A surface rich in lysine and arginine, interspersed with acidic, aromatic and glycine residues, poses a mixed chemical problem: a binder has to accommodate charges, cover nonpolar patches and replace the hydrogen bonds that polar groups otherwise make with water. Here that surface belongs to a bacterial WH2 domain-containing protein, and the binder is a nanobody.

Target sequence: MKPKLRVWVTFGDDLKFGDGRARLLEAIEQRGSLKKAAEAFEMSYRNAWGYLRELEHAAGFKFVERAPGGGPESGMRLTDAGKRFLRHYRTFRSALEGSMKRHFEQSFRQTRATRPTRSTR

Starting nanobody: EVQLVESGGGVVQPGRSLRLSCAASGFTFENYAMHWVRQAPGKGLEWIGNIDEDENTRYNPSLKSLVTISRDDSTNTLYLQMNSLRAEDTAIYYCARGGGPGGMYYIDRGSGYWGKGTLVTVSS

Predicted structure:
Amino acid sequence: MKPKLRVWVTFGDDLKFGDGRARLLEAIEQRGSLKKAAEAFEMSYRNAWGYLRELEHAAGFKFVERAPGGGPESGMRLTDAGKRFLRHYRTFRSALEGSMKRHFEQSFRQTRATRPTRSTR
Amino acid sequence: EVQLVESGGGVVQPGRSLRLSCAASGFTFENYAMHWVRQAPGKGLEWIGNIDEDENTRYNPSLKSLVTISRDDSTNTLYLQMNSLRAEDTAIYYCARGGGPGGMYYIDRGSGYWGKGTLVTVSS
């Protein structure tokens, strides 16, 4: 038995930013290329680009920019605003997950820590 | 192995609602965009819509007011709710897995996995 948490940060027209979009942005930063990031997730380049445009439209700011001095293959990185948002999202997500685990343990530890009143004592 | 199994099809009267299910197994369901597609008799494939890993939905504009896609990642199940059914909604309905976190906005045979489909017949 394990607790499970789903959480999103919502922009404008109810676009949900969750772990899916966070992983895509991390892959772009790590690989320096939208094409390579899309390949890692078995996405077409066109669909990955559509995800980014949808996100930026809803958020009202850019998450990605062309990488200066890079060749065509390394042509994408996160903006400073994108990096900051991703860092805040990860901190928020991690804190909630820690809180969920603590409350789950306390709730079910109290249940388990309650001494049996029936037969074993 | 990846498996997708649609259910909930059958014969329904015009004007009624119907909910289809797609049970998924063999992969981490919550990490993939999922699609609904249909094929009417003698017609080509028609994309209905999708739902991504973050539960954002997108619909074929011609169907947007008639359908709702949802998912339950705790039971690995994709759903299609259809309202105000018409005879032209008679079709085989398929669920499909898109790739990666975003998946396809449109159907792409190259990287997707498909169920066998469930038949919906709208008949008076």
């Amino acid at each position: 038995m394990k607790p499970k948490l789903r959480v999103w940060v919502t922009f404008g027209d109810d676009l949900k930013f969750g772990d899916g979009r966070a992983r895509l942005l991390e892959a772009i930063e790590q690989r320096g290329s939208l094409k390579k990031a899309a390949e890692a997730f078995e996405m077409s380049y066109r669909n990955a680009w559509g995800y980014l445009r949808e996100l930026e439209h809803a958020a009202g700011f850019k998450f990605v920019e062309r990488a200066p001095g890079g060749g065509p293959e390394s042509g994408m990185r996160l903006t400073d605003a994108g990096k900051r948002f991703l860092r805040h999202y990860r901190t928020f997500r991690s804190a909630l997950e820690g809180s969920m685990k603590r409350h789950f343990e306390q709730s079910f530890r109290q249940t388990r820590a309650t001494r049996p009143t029936r037969s074993t004592r | 192995e990846v498996q997708l199994v649609e259910s909930g099809g059958g014969v329904v009267q015009p004007g009624r609602s119907l909910r289809l299910s797609c049970a998924a197994s063999g992969f981490t369901f919550e990490n993939y965009a999922m699609h609904w597609v249909r094929q009417a008799p003698g017609k080509g494939l028609e994309w209905i819509g999708n739902i991504d890993e973050d539960e954002n939905t997108r619909y074929n504009p011609s169907l947007k007011s008639l359908v709702t896609i949802s998912r339950d990642d705790s039971t690995n199940t994709l759903y299609l709710q259809m309202n105000s059914l018409r005879a032209e909604d008679t079709a085989i309905y398929y669920c499909a897995r898109g790739g990666g976190p975003g998946g396809m906005y449109y159907i792409d045979r190259g990287s997707g996995y498909w169920g066998k489909g469930t038949l919906v017949t709208v008949s008076s």

Numbering runs sequentially along each chain, without an antibody scheme. Every structure and binding effect here is computed rather than measured. Each variant is made from and compared with the reference, meaning the best design so far.

The first variant combines Glu53→Met in CDR2 with Arg109→Gly in CDR3. Glu53 hydrogen-bonds through its backbone to target Arg6, while Arg109 has no lasting contact. Carrying both, the binder is predicted to improve in binding over the start, and it becomes the reference. Met53 keeps the backbone bond and lies against target Asp19, Gly20 and Arg23. Binder Asp108 gains contacts with target Ser44 and Asn47, while binder Asp54 loses its salt bridge to target Arg21. The added nonpolar packing plausibly helps, although neither substitution is tested alone.

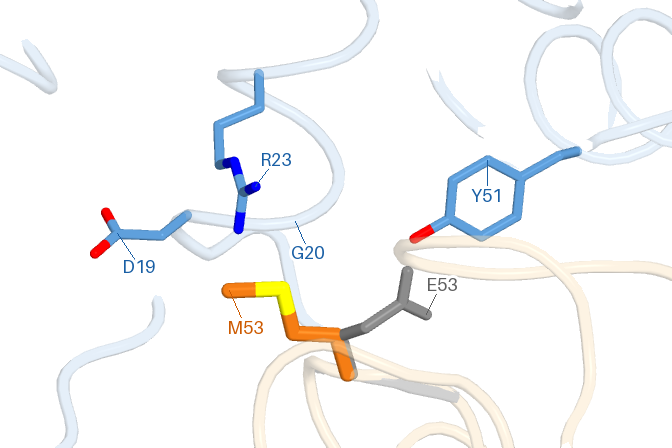
Glu53→Met, with the old side chain in gray, the new one in orange, and target Asp19, Gly20, Arg23 and Tyr51 in blue. Throughout, dashed lines are the polar contacts of just the one model drawn; a bond that most other predictions lack is treated as absent in the text.

Asn56→Asp, Arg58→Gly and Tyr106→Trp come next. Asn56 hydrogen-bonds to the backbone of target Lys16, Arg58 pairs with target Glu54 while lying near target Arg21, and Tyr106 contacts target Arg46 and Asn47. Following these substitutions, the target is expected to be bound far worse than by the reference. No reliable pose emerges. Glycine cannot keep the salt bridge, but its share of the damage is unknown.

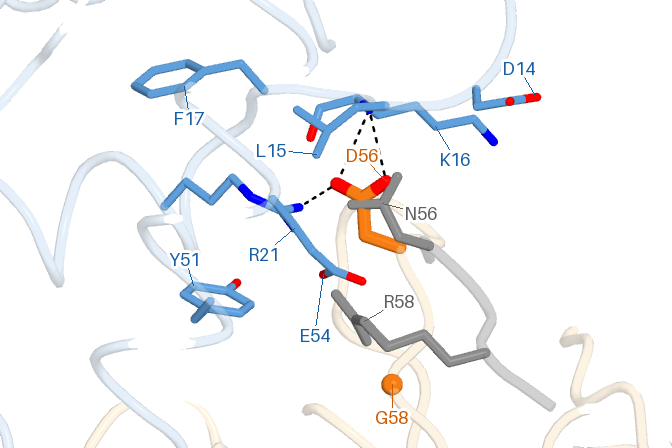
Asn56→Asp and Arg58→Gly, with target residues including Lys16, Arg21, Tyr51 and Glu54.

Glu30→Arg reverses the charge of a CDR1 residue that forms a salt bridge with target Lys4. The binder bearing it is modelled to engage the target more tightly than the reference does, so Arg30 is carried forward. The pose shifts, and Arg30 rests against target Arg23 despite their like charges. Binder Asn31 and Tyr32 gain contacts with target Phe41 and Glu42, respectively, while CDR2 gives up some contacts with target Arg6 and Asp19. Arginines can stack, and the closer seating of CDR1 probably outweighs the lost ion pair.

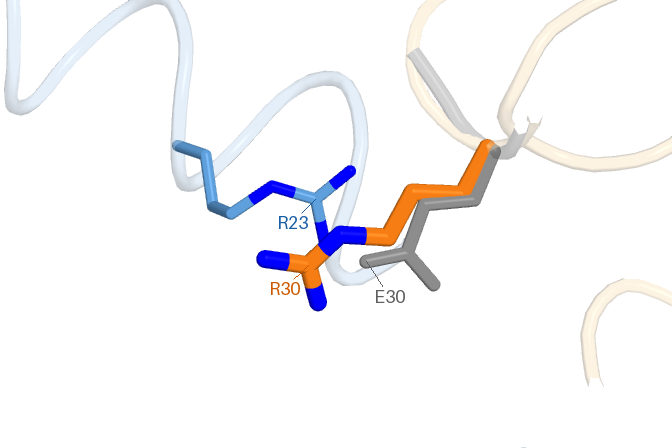
Glu30→Arg beside target Arg23, with the old binder laid onto the new pose.

Arg30→Glu is then combined with Asp52→Glu in CDR2 and Gly100→Thr in CDR3. Arg30 lies on target Arg23, Asp52 pairs with target Arg21 and touches target Tyr51, and Gly100 grazes target Asn47 and Tyr51. Carrying these three, the binder is computed to be severely impaired in binding relative to the reference. It cannot be placed with confidence. Undoing Arg30 probably costs something, and the longer acid at position 52 may fit poorly.

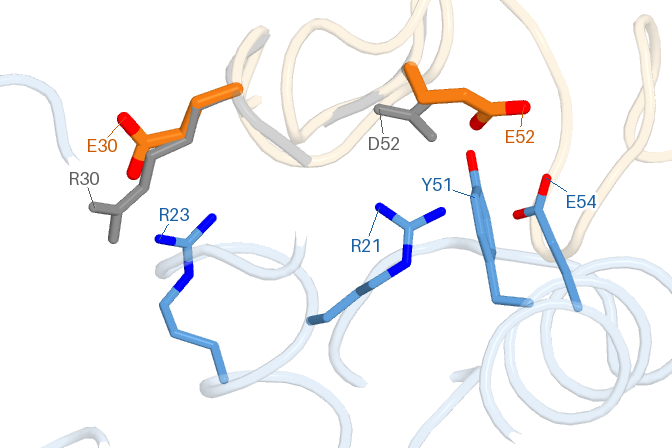
Asp52→Glu and Arg30→Glu laid onto the earlier pose, with target Arg21, Arg23, Tyr51 and Glu54.

Asn31→Val and Gly99→Ala alter CDR1 and CDR3. Asn31 hydrogen-bonds to target Arg23 and leans on target Phe41, and the Gly99 backbone bonds to target Tyr51. Following this pair, the target is predicted to be bound worse than by the reference. Val31 meets target Phe41 and Met43 and makes backbone bonds to target Asn47 and Tyr51, while Ala99 touches target Arg46. Both the Asn31 bond and the Arg30 packing on target Arg23 disappear, which suggests that the new contacts do not repay releasing that arginine.

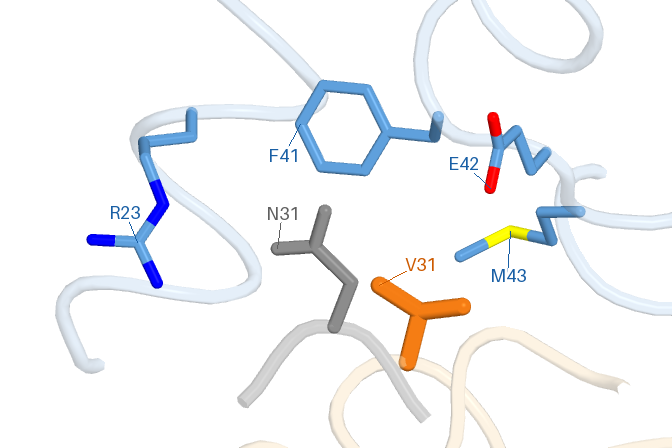
Asn31→Val, with target Arg23, Phe41, Glu42 and Met43.

Another variant brings Met53→Gln, Glu55→Asp and Gly100→Tyr. Met53 now sits among target Gly20, Arg21, Leu24 and Tyr51. Glu55 pairs with target Arg6 and contacts target Trp8 and Lys16, while Gly100 makes only glancing contact. The binder bearing these substitutions is expected to engage the target far less tightly than the reference does. Gln53 merely brushes target Gly20, Asp55 keeps the salt bridge but leaves target Trp8, and Tyr100 lies on target Tyr51. Lost CDR2 packing is a likely cause, since a polar amide suits a partly greasy niche less well than methionine.

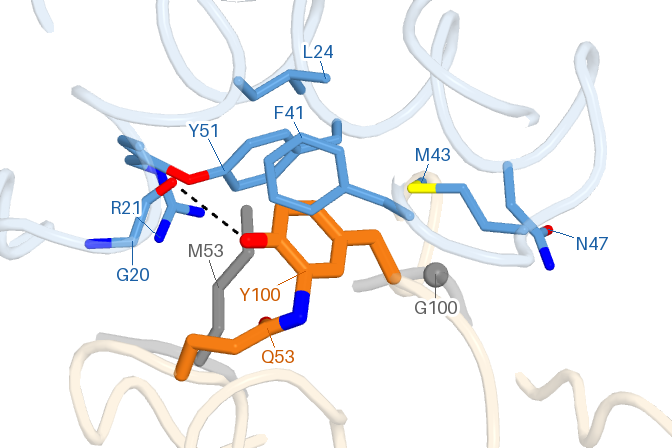
Met53→Gln and Gly100→Tyr, with target residues including Gly20, Leu24, Asn47 and Tyr51.

Asp54→Thr changes a CDR2 residue that hydrogen-bonds to the backbone of target Gly18, Gly20 and Arg21. In this reference it also pairs with that arginine's side chain, and its own backbone bonds to target Trp8. Carrying threonine, the binder is greatly impaired in predicted binding relative to the reference, and no dependable pose is found. Backbone NH groups at the start of a helix make a natural site for a carboxylate, and a neutral hydroxyl probably cannot replace that network.

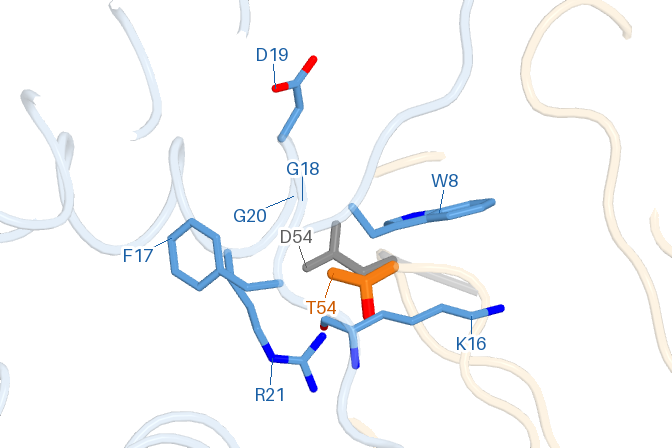
Asp54→Thr laid onto the earlier pose, with target Trp8 and the stretch from Lys16 to Arg21.

Arg30→Asn, Glu55→Ile and Gly100→Arg replace the arginine resting on target Arg23, the glutamate contacting target Arg6, Trp8 and Lys16, and the glycine skimming target Asn47 and Tyr51. Following these substitutions, the target is modelled to be bound worse than by the reference. Asn30 makes a backbone bond to target Arg23, Ile55 only packs against target Arg6, and Arg100 pairs with target Glu54. Binder Asp73 picks up a salt bridge to target Arg6, but binder Asp54 loses its bond to target Trp8. The new ion pairs apparently fail to offset the losses in CDR1 and CDR2.

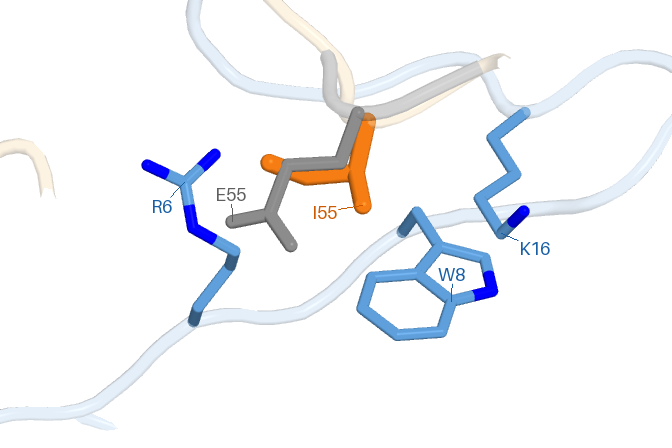
Glu55→Ile, with target Arg6, Trp8 and Lys16.

Phe27→Gly, Tyr32→Asn and Gly100→Phe remove two rings from CDR1 and add one to CDR3. Phe27 scarcely reaches target Glu42, Tyr32 both bonds to and rests on it, and Gly100 lies at the edge of target Asn47 and Tyr51. The binder bearing all three is predicted to engage the target more tightly than the reference does, and takes its place. Phe100 covers target Gly50 and makes a backbone bond to target Asn47, while Asn32 bonds to the backbone of target Phe41. Binder Thr28, Met53 and Asp54 gain contacts with target Glu42, Phe41 and Lys16, respectively. A helical glycine leaves room for a ring, which may help, but the credit belongs to the set.

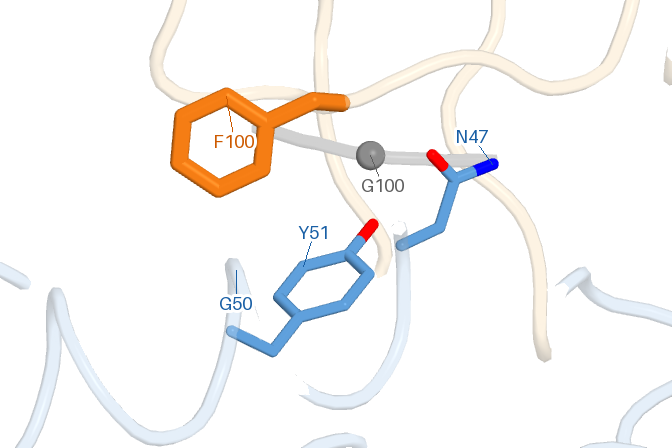
Gly100→Phe, with target Asn47, Gly50 and Tyr51.

Asp54→Arg and Arg58→Glu reverse two CDR2 charges, those paired with target Arg21 and target Glu54, respectively. Carrying both, the binder is computed to bind far more weakly than the reference. It adopts a different pose, with no stable partner for Arg54 and only a faint contact between Glu58 and target His57. In the original pose each new side chain would face a like charge, and the carboxylate's backbone bonds would be gone, which probably explains the move.

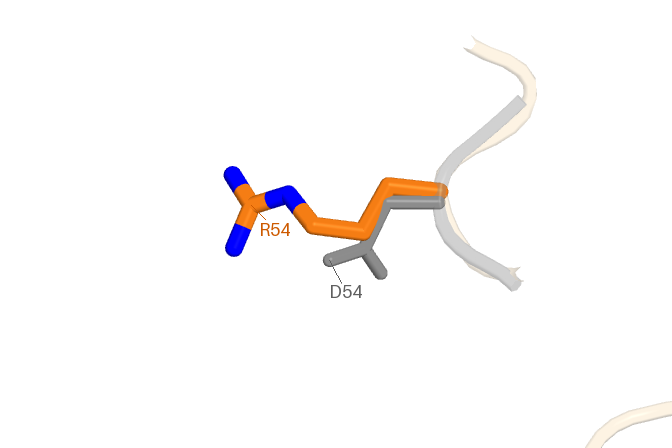
Asp54→Arg, with the old binder laid onto the new pose and no target residue close enough to draw.

Thr57→Glu in CDR2, with Met104→Ser and Ser111→Phe in CDR3, changes residues that have no persistent target contact. Following these substitutions, the target is expected to be bound about as well as by the reference, which is retained. Binder Thr28 gains packing on target Glu42, but the new side chains find no partners, the likely reason that little changes.

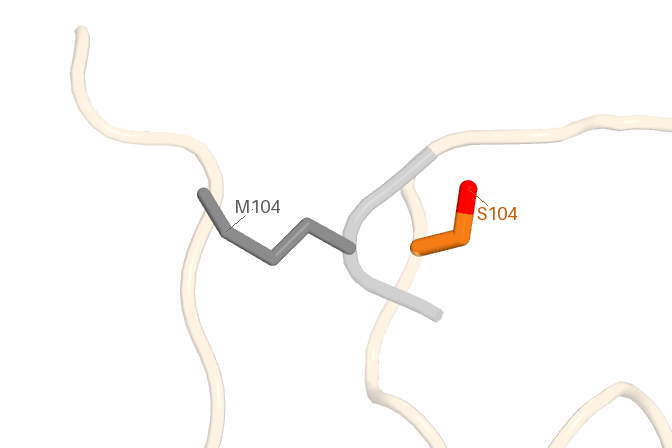
Met104→Ser, with no target residue close enough to draw.

Thr57→Glu is also tried alone, again replacing a residue outside the interface. The binder bearing it is modelled to engage the target about as tightly as the reference does, and it is not kept. Glu57 makes no lasting contact, so the added charge seems too remote to matter.

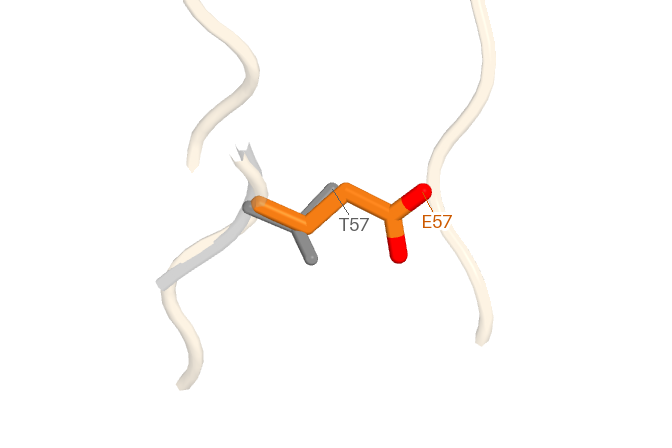
Thr57→Glu, with no target residue near enough to show.

Asn31→Thr and Asp52→Glu alter the asparagine touching target Arg23 and Phe41 and the aspartate touching target Arg21 and Tyr51. Carrying the pair, the binder is predicted to be strongly impaired in binding relative to the reference, and its placement is uncertain. Both variants with Glu52 fare badly, perhaps because a longer acid misaligns the salt bridge or approaches target Glu54, but neither isolates it.

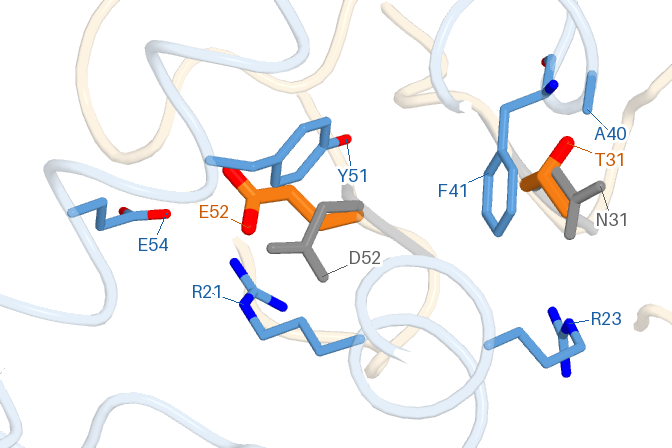
Asn31→Thr and Asp52→Glu laid onto the earlier pose, with target residues including Arg21, Arg23, Phe41 and Tyr51.

Ser111→Phe by itself replaces a serine with no regular target partner. Following it, the target is computed to be bound about as well as by the reference, which stays. Phe111 remains unengaged, while binder Pro101 replaces Phe100 on target Gly50 and the Phe100 bond to target Asn47 is lost. This hints that CDR3 has more than one comparable way to sit.

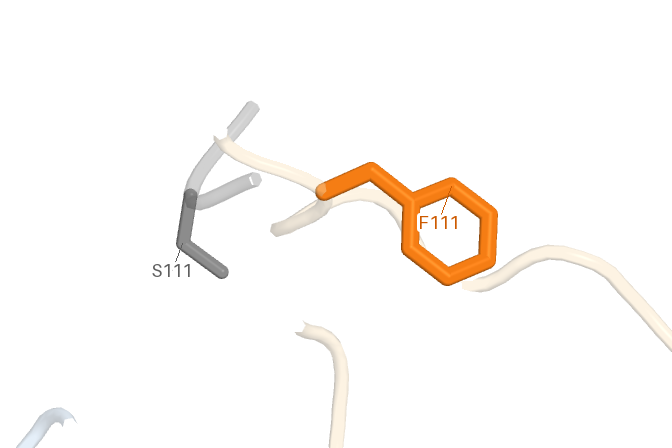
Ser111→Phe, with the old binder laid onto the new pose and no target residue near enough to show.

Tyr106→Thr shrinks a CDR3 residue that by now only grazes target Arg46. The binder bearing it is predicted to engage the target about as tightly as the reference does, and Tyr106 is retained. Thr106 brushes target Asn47, and binder Asp108 gains contacts with target Ser44. The ring seems dispensable in this pose.

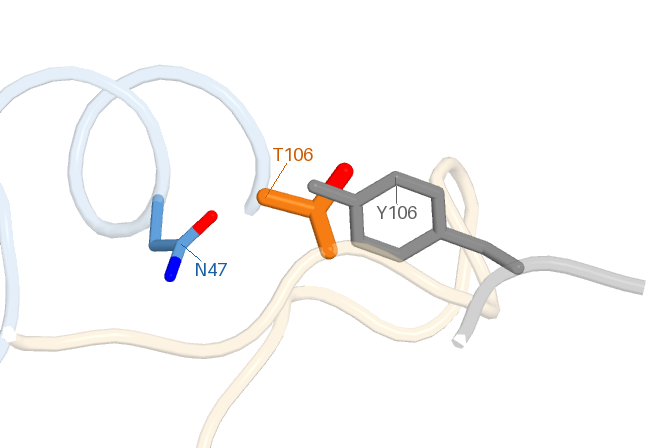
Tyr106→Thr near target Asn47, with the old binder laid onto the new pose.

The best design overall carries Phe27→Gly, Glu30→Arg, Tyr32→Asn, Glu53→Met, Gly100→Phe and Arg109→Gly. It is predicted to bind far better than the start, with a confidently modelled interface.

Final nanobody: EVQLVESGGGVVQPGRSLRLSCAASGGTFRNNAMHWVRQAPGKGLEWIGNIDMDENTRYNPSLKSLVTISRDDSTNTLYLQMNSLRAEDTAIYYCARGGFPGGMYYIDGGSGYWGKGTLVTVSS

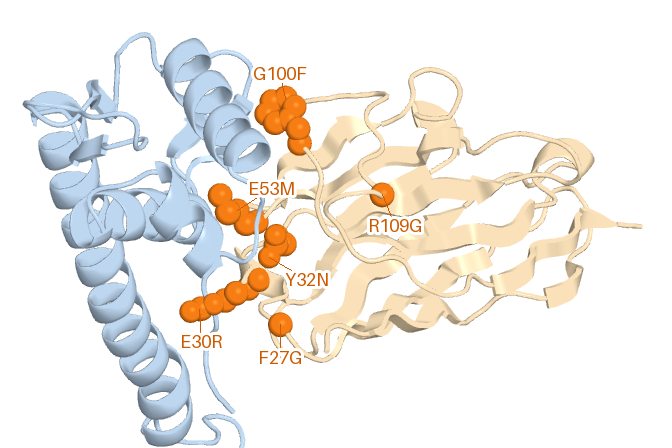
The final complex, with the target in pale blue, the binder in pale orange and side chains that differ from the start as orange spheres.

Against this target, the predictions favor an acidic CDR2 built around a nonpolar residue. The clearest case is binder Asp54, whose carboxylate meets the start of the target helix at Gly20 and Arg21. Combined substitutions also support Met53 against target Leu24, Phe41 and Tyr51, a short acid at position 52 for target Arg21, Glu55 for target Arg6 and Trp8, Asn56 along target Lys16, and Arg58 opposite target Glu54. In CDR1 they favor Arg30 and Asn31 around target Arg23, with Asn32 at the backbone of target Phe41. In CDR3, a ring at position 100 fits over target Gly50, though its separate contribution is unresolved.

The substitutions tried at binder positions 57, 104, 106 and 111 make little predicted difference. The changes to avoid are replacing Asp54 and, less certainly, lengthening Asp52, making position 53 polar, or giving up the polar contacts of Asn31, Glu55 and Arg58.